A helical minibinder against an AIG2-like domain protein

Target sequence: MYLYGAYGSNLNKAQMLNRCPNSKPLSSIVLEKFRLVFKGVADIEKDCKFKLDLGIYKITKECEKALDRYEEFPKIYKKFYIDYTFDGKKEKILCYTMGKSFSYATPSKKYFNVIKQGYYDWNFNLDSLNEAGFHCIENNTSNGYKSKNWYDKKFISRRFLNLVR

Starting binder sequence: SRRRREVRREIKEGEAYLYRLLRELKALQAKSKDPDDPGIVKTREQIIAAVFELGDLYAEEDALQ

Predicted complex (target, then binder):
Amino acid sequence: MYLYGAYGSNLNKAQMLNRCPNSKPLSSIVLEKFRLVFKGVADIEKDCKFKLDLGIYKITKECEKALDRYEEFPKIYKKFYIDYTFDGKKEKILCYTMGKSFSYATPSKKYFNVIKQGYYDWNFNLDSLNEAGFHCIENNTSNGYKSKNWYDKKFISRRFLNLVR
Amino acid sequence: SRRRREVRREIKEGEAYLYRLLRELKALQAKSKDPDDPGIVKTREQIIAAVFELGDLYAEEDALQ
């Protein structure tokens, strides 16, 4: 069984179906001691004070190849596996994570709203998404939203947006 | 250009709107310490959207120069 855990744009079931036509939403889990963050695009990081919901898809090898292309594995995102027990059976859940080489940055409004629709698609509580939104706002500025650093930062984020396409 | 002037106007309006939302949040939090208060939650969501819209507008303004 091939399992993929989504926390970002692939929570949006319409986008996931388009990207991976043979994927099927299966269930959701709570990933303890992780938080959602934004580095222009979504990532997850270990943090003992947080938890977040994952949308679990049953996927094929063809799905994984399509996800690898979408995530630009291994250059932009790398693979991370979560051990999880479903009804007494141990399973491994594929996730994609970036790394410390990317700094926190605000996403585009459109990208954020894709993820928000994904939260609705899975009936997730919005708390972790909103916390990630405030986190990137608070950690992405030295002079506030009007500084030249915001423009330089957004210029970098524009490059990441091109990579996510 | 027309789009450049439009973007600058939208930035000015968005910054004013964000300032009002921040004042509204402060007032709501003075009345309620419940982080799950519907007004607080909604206002926080509006602030996030306003900041991300401004970020998109700032990037567009820079690209139009």

The target was a gamma-glutamylcyclotransferase AIG2-like domain-containing protein from Alphaproteobacteria. The 65-residue binder laid its second helix across a hydrophobic patch formed by target Phe112, Gly133, Phe134 and Ile137, bordered by Lys109, Asn130 and the Thr106 to Ser108 loop. Throughout, residues numbered above 100 belong to the target and the rest to the binder. All structures and effects came from computed models and their comparison, not from measurement.

1. The first candidate carried p.Ala49Leu, at a helix 2 alanine that only grazed target Lys109. It was predicted to improve binding and became the running best. Leucine reached target Phe112, probably covering hydrophobic surface that a methyl group had left exposed.

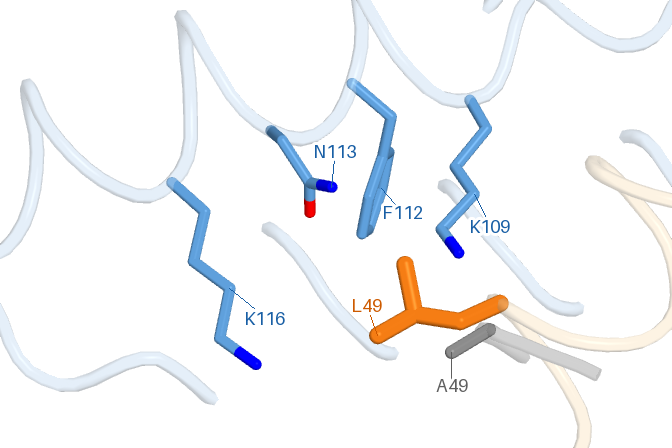
The p.Ala49Leu substitution, with the old side chain gray, the new one orange, and target Lys109, Phe112, Asn113 and Lys116 blue. Throughout, dashed lines are the polar contacts of just the one model drawn; a bond that most other predictions lack is treated as absent in the text.

2. Next door, p.Ile48Val shortened a side chain seated among target Phe112, Asn130, Gly133 and Phe134. This was predicted to impair binding severely, so isoleucine stayed. Valine gained Ile137 but lost Asn130, suggesting that the extra carbon mattered to the fit in this pose.

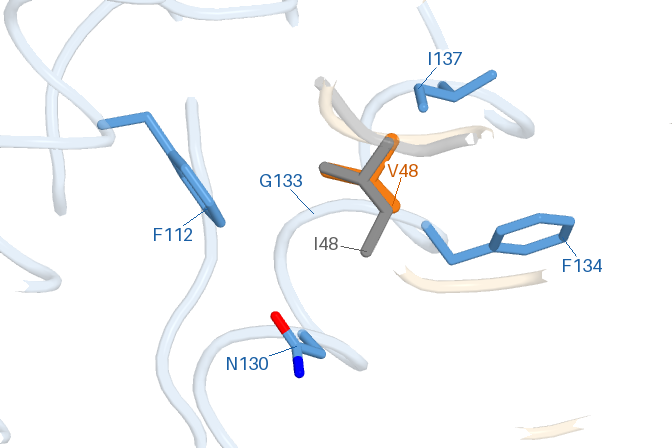
The p.Ile48Val substitution among target Phe112, Asn130, Gly133, Phe134 and Ile137.

3. This candidate combined p.Glu24Arg, p.Phe52Leu and p.Ala59Ser. Glu24, on helix 1, had no lasting partner; on helix 2, Phe52 spanned target Thr106, Pro107, Lys109, Phe112, Gly133, Cys136 and Ile137, and Ala59 touched Lys153. Predicted binding was essentially unchanged, and none was kept. Leu52 held the Thr106 to Phe112 side of the site and gave up the rest, while Ser59 hydrogen-bonded to the Lys154 backbone. Either the ring was dispensable or the other changes offset its loss.

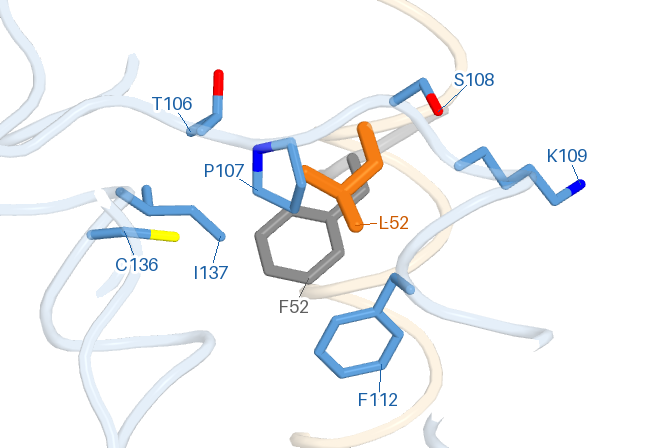
The p.Phe52Leu substitution with target Thr106 to Lys109, Phe112, Cys136 and Ile137.

4. The substitution p.Glu45Lys reversed the charge of a helix 2 residue that lay against target Asn130 and hydrogen-bonded to it. Binding was predicted to be greatly impaired, and the running best stood. Lysine still touched Asn130 but made no hydrogen bond, and binder Leu54 lost target Phe160. Glutamate can accept a bond from an amide whereas lysine's side chain cannot, a plausible cause.

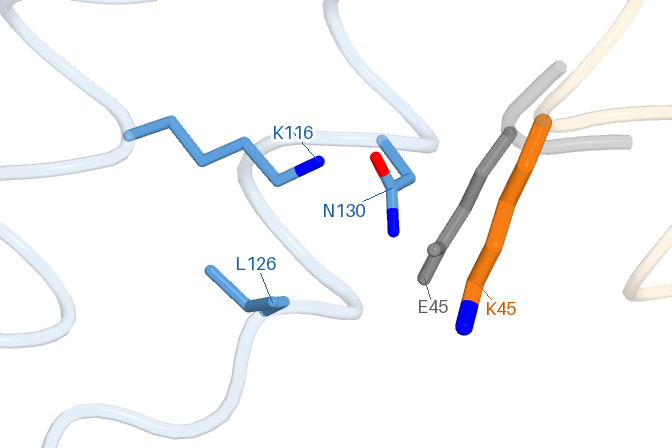
The p.Glu45Lys substitution near target Lys116, Leu126 and Asn130.

5. Along helix 2, p.Ile48Thr, p.Leu54Asp and p.Ala59Leu came together. Ile48 sat in the hydrophobic patch, Leu54 against target Phe160 and Ala59 against Lys153. The set was predicted to impair binding sharply and was dropped. In a shifted pose, Thr48 touched Gly133 and bonded to the Phe134 backbone, Asp54 merely brushed Lys109, and Leu59 met Lys154 to Ile156. Other contacts formed, but Leu49 left Phe112, and Phe52 and Glu53 no longer rested on Lys109. Making hydrophobic positions polar was probably costly, though no single substitution could be blamed.

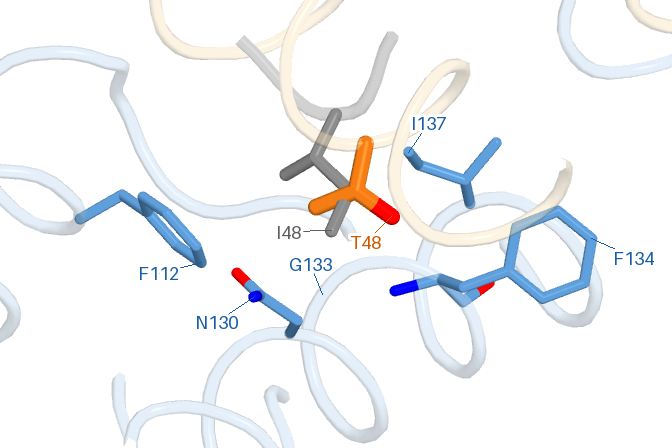
The p.Ile48Thr substitution with target Phe112, Asn130, Gly133, Phe134 and Ile137.

6. With p.Ile48Glu, a carboxylate replaced the isoleucine lying between target Phe112 and Phe134. A large impairment of binding was predicted, and the candidate was discarded. The binder could no longer be placed reliably, as one might expect from the cost of burying an unpaired charge among aromatic rings.

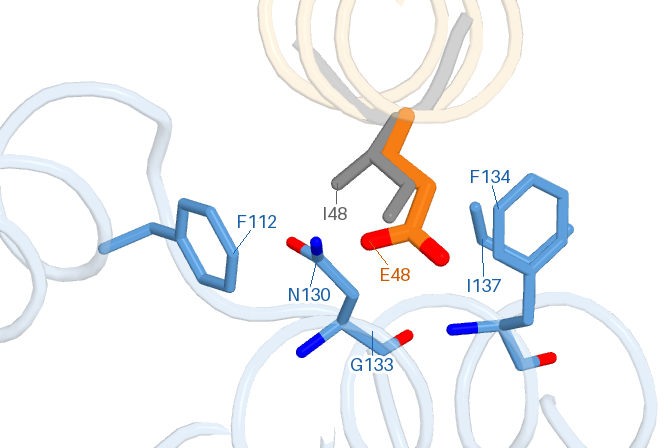
The p.Ile48Glu variant laid onto the earlier pose, with target Phe112, Asn130, Gly133, Phe134 and Ile137.

7. The next candidate joined p.Glu45Ile, p.Leu49Val and p.Phe52Tyr. Glu45 had bonded to target Asn130, Leu49 had touched Phe112, and Phe52 had stretched from Thr106 to Ile137. Together they were predicted to impair binding heavily and were not retained. Ile45 lacked the hydrogen bond, and Val49 fell short of the target. Tyr52 bonded to the Pro107 backbone but left Ile137, while binder Asp56 traded its Ser108 contact and backbone bond for a salt bridge to Lys109. The losses at 45 and 49 were plausible causes, leaving tyrosine's own effect unresolved.

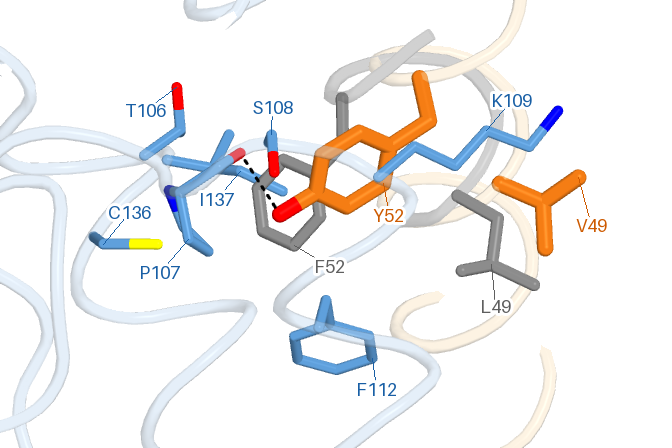
The p.Phe52Tyr and p.Leu49Val substitutions with target Thr106 to Lys109, Phe112, Cys136 and Ile137.

8. Another helix 2 set comprised p.Ile47Arg, p.Asp56Leu and p.Glu61Met. Ile47 had leaned on target Phe134, Asp56 had touched Ser108 and bonded to the Lys109 backbone, and Glu61 had formed a salt bridge with Arg159. It was predicted to impair binding greatly, leaving the running best in place. No dependable pose emerged, so contacts could not apportion the loss.

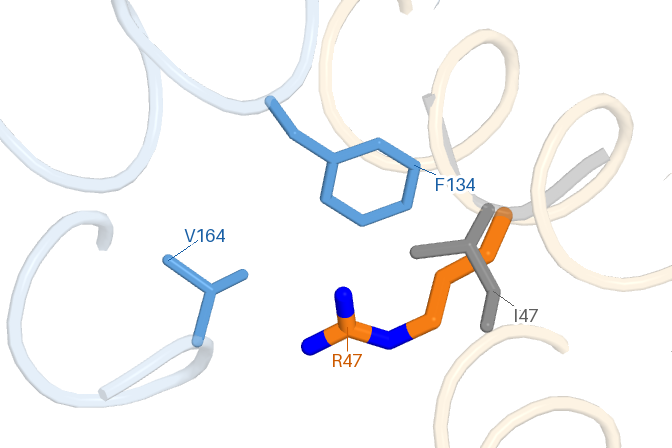
The p.Ile47Arg substitution laid onto the earlier pose, with target Phe134 and Val164.

9. The substitution p.Leu49Phe put a ring where leucine met target Phe112. Predicted binding was strongly impaired, and leucine remained. Phe49 found no stable contact, while binder Phe52 lost Ile137 and Asp56 lost Ser108. The rigid ring probably could not fit where leucine had.

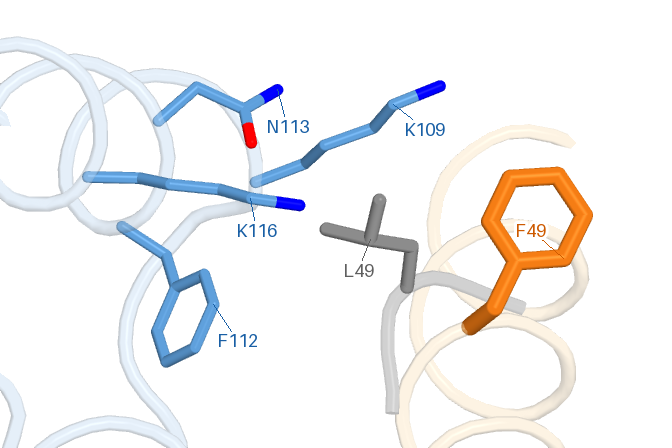
The p.Leu49Phe substitution near target Lys109, Phe112, Asn113 and Lys116.

10. This candidate brought p.Arg44Asn, p.Phe52Met and p.Gly55Glu to helix 2. Arg44 had lain on target Phe134, Phe52 had bridged the loop and the patch, and Gly55 had skimmed Ile156 and Phe160. Binding was predicted to stay about level, and nothing was carried forward. The pose moved: Asn44 kept Phe134, Met52 kept Pro107, Lys109 and Phe112, and Glu55 lay against Phe160 and Leu161, bonding to Asn140 and the Leu161 backbone. These gains may have balanced the smaller footprint at 52 and the contacts lost by binder Tyr19 and Leu54.

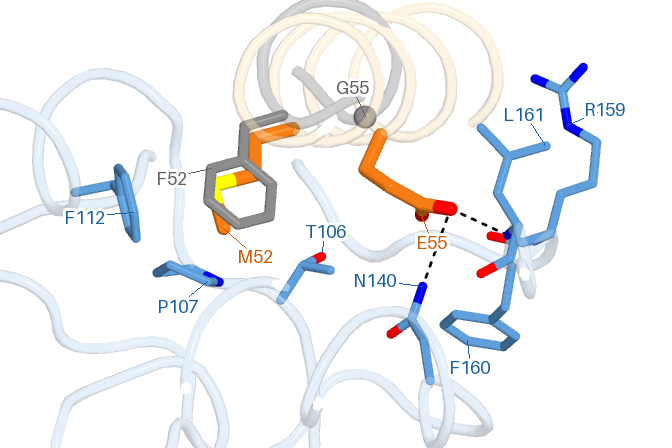
The p.Phe52Met and p.Gly55Glu substitutions with target Pro107, Phe112, Asn140, Phe160 and Leu161.

11. On its own, p.Arg44Ile replaced the arginine resting on target Phe134. It was predicted to impair binding severely and was set aside. Isoleucine scarcely reached the ring, binder Ile47 lost it as well, and Leu54 lost Phe160. A branched, wholly nonpolar side chain seemed ill suited to this edge of the patch.

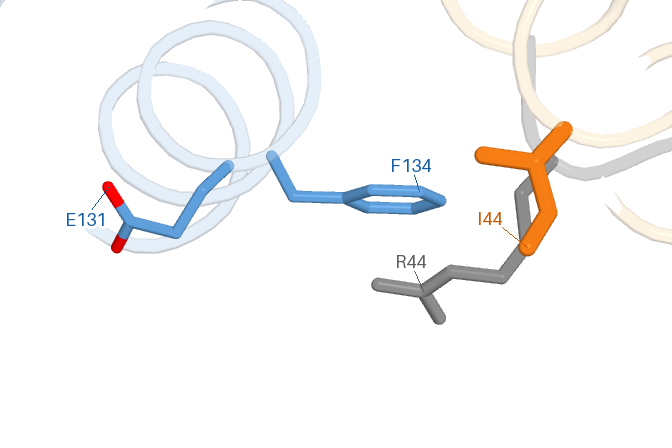
The p.Arg44Ile substitution beside target Glu131 and Phe134.

12. With p.Phe52Ala, the ring spanning target Thr106 to Ile137 became a methyl group. This was predicted to impair binding, though less drastically than the preceding change, and was not kept. Ala52 touched only Lys109; the pose shifted, with binder Ala63 gaining Lys153 and Tyr19 losing Leu163. Leucine and methionine had both reached Pro107 and Phe112, so alanine was probably too small.

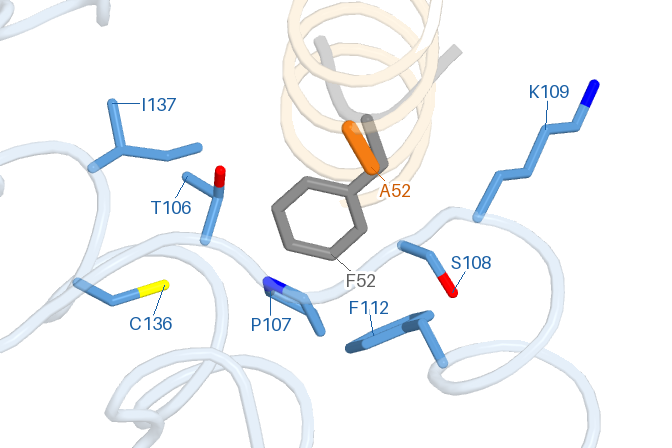
The p.Phe52Ala substitution with target Thr106 to Lys109, Phe112, Cys136 and Ile137.

13. This candidate combined p.Leu22Phe, p.Ile48Val and p.Phe52Leu. Leu22, on helix 1, had only glanced off target Leu163, while Ile48 and Phe52 occupied the central patch. The combination was predicted to improve binding and became the running best. In a shifted pose, Phe22 lay against Val164 and Arg165, Tyr19 moved from Leu163 to Val164, Lys26 bonded to the Val164 backbone, and Leu25 reached Phe134. Val48 met Phe112, Gly133, Phe134 and Ile137, and Leu52 met Pro107, Lys109 and Phe112, although Leu49 lost Phe112 and Glu53 its close packing with Lys109. Since Val48 alone had been costly, the smaller helix 2 residues perhaps suited a pose that engaged helix 1 more fully. No one substitution could take the credit.

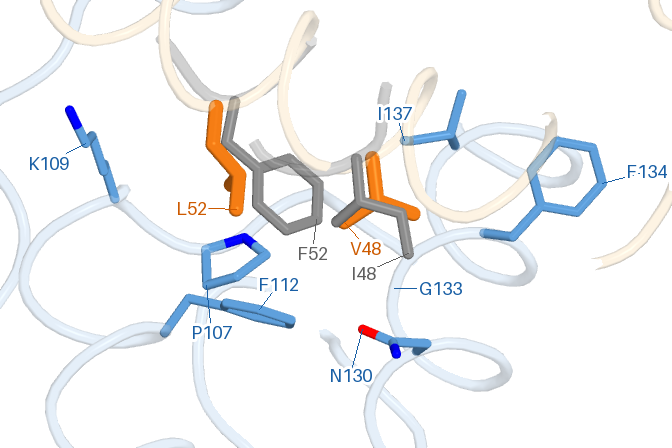
The p.Phe52Leu and p.Ile48Val substitutions with target Pro107, Lys109, Phe112, Gly133, Phe134 and Ile137.

14. In the loop between the binder's helices, p.Ser32Asn altered a residue with no persistent target contact. Predicted binding hardly moved, and serine stayed. Asparagine found no partner either, presumably being too distant to matter.

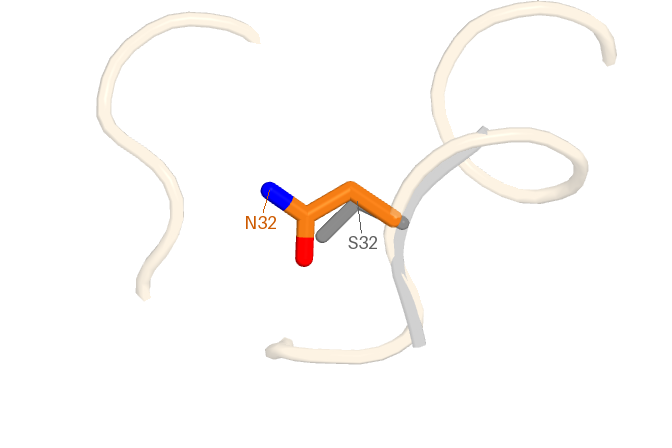
The p.Ser32Asn substitution, with no target residue near enough to draw.

15. The substitution p.Arg44Leu again changed the arginine on target Phe134. The prediction was a severe impairment of binding, so arginine was retained. There was no trustworthy pose to inspect, but the result echoed isoleucine's and suggested that this position preferred a polar tip.

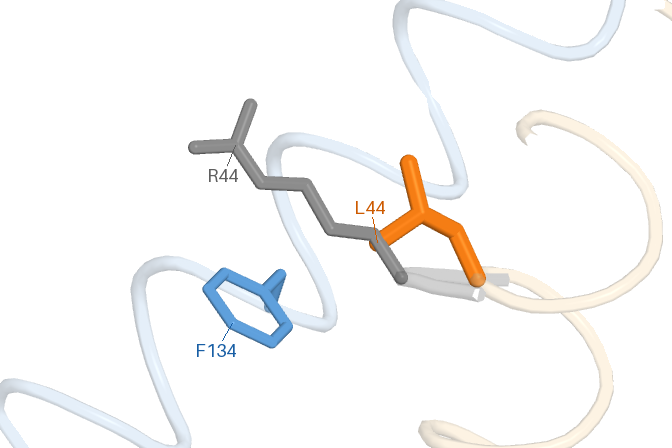
The p.Arg44Leu substitution beside target Phe134.

16. Here p.Ala59Ser came alone, at an alanine in marginal contact with target Asp152, Lys153 and Lys154. It was predicted to leave binding much as it was and was not adopted. Serine hydrogen-bonded to Asp152 and the Lys154 backbone, but such peripheral bonds probably did little more than replace bonds to water.

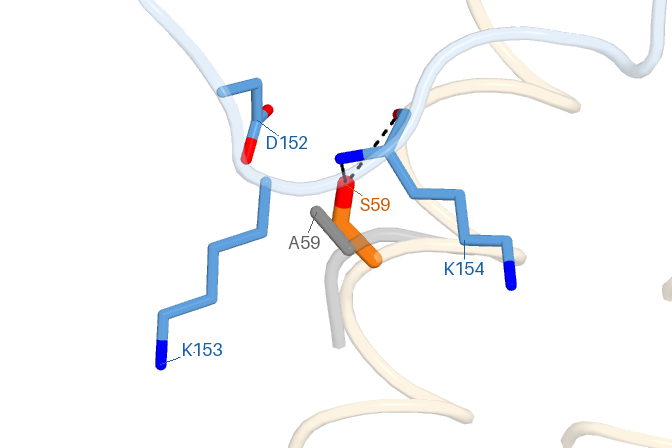
The p.Ala59Ser substitution with target Asp152, Lys153 and Lys154.

The best design overall was candidate 13, carrying p.Leu22Phe, p.Ile48Val, p.Ala49Leu and p.Phe52Leu. Its interface was modelled with confidence, and its predicted binding was far better than that of the start.

Final binder sequence: SRRRREVRREIKEGEAYLYRLFRELKALQAKSKDPDDPGIVKTREQIVLAVLELGDLYAEEDALQ

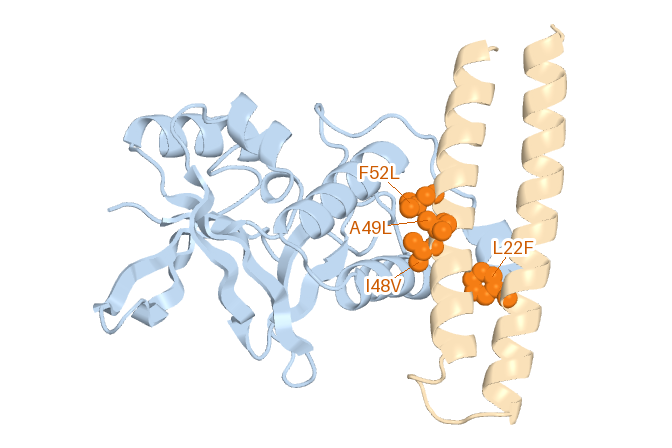
The whole final complex, with the target pale blue, the binder pale orange and the side chains that differ from the start as orange spheres.

The predictions favored a hydrophobic stripe at binder positions 47, 48, 51 and 52, covering target Phe112, Phe134 and Ile137. Position 48 needed an aliphatic residue, with valine succeeding only alongside Phe22 and Leu52. Position 52 needed bulk, supplied by phenylalanine or, in combinations, leucine or methionine. Leucine did best at 49, although its Phe112 contact did not survive in the final pose. At the rim, the models favored Glu45 bonding to target Asn130 and Arg44 lying on Phe134, and they retained the salt bridge from Glu53 to Lys109. The best design also held the target's C-terminal segment, with Leu54 and Tyr58 on Ile156, Glu15 and Leu18 on Phe160, and Tyr19, Phe22 and Lys26 around Val164. The predictions argued against charge at 48, lysine at 45, phenylalanine at 49, alanine at 52 and branched hydrophobic residues at 44, and showed no gain from extra hydrogen bonds at 59.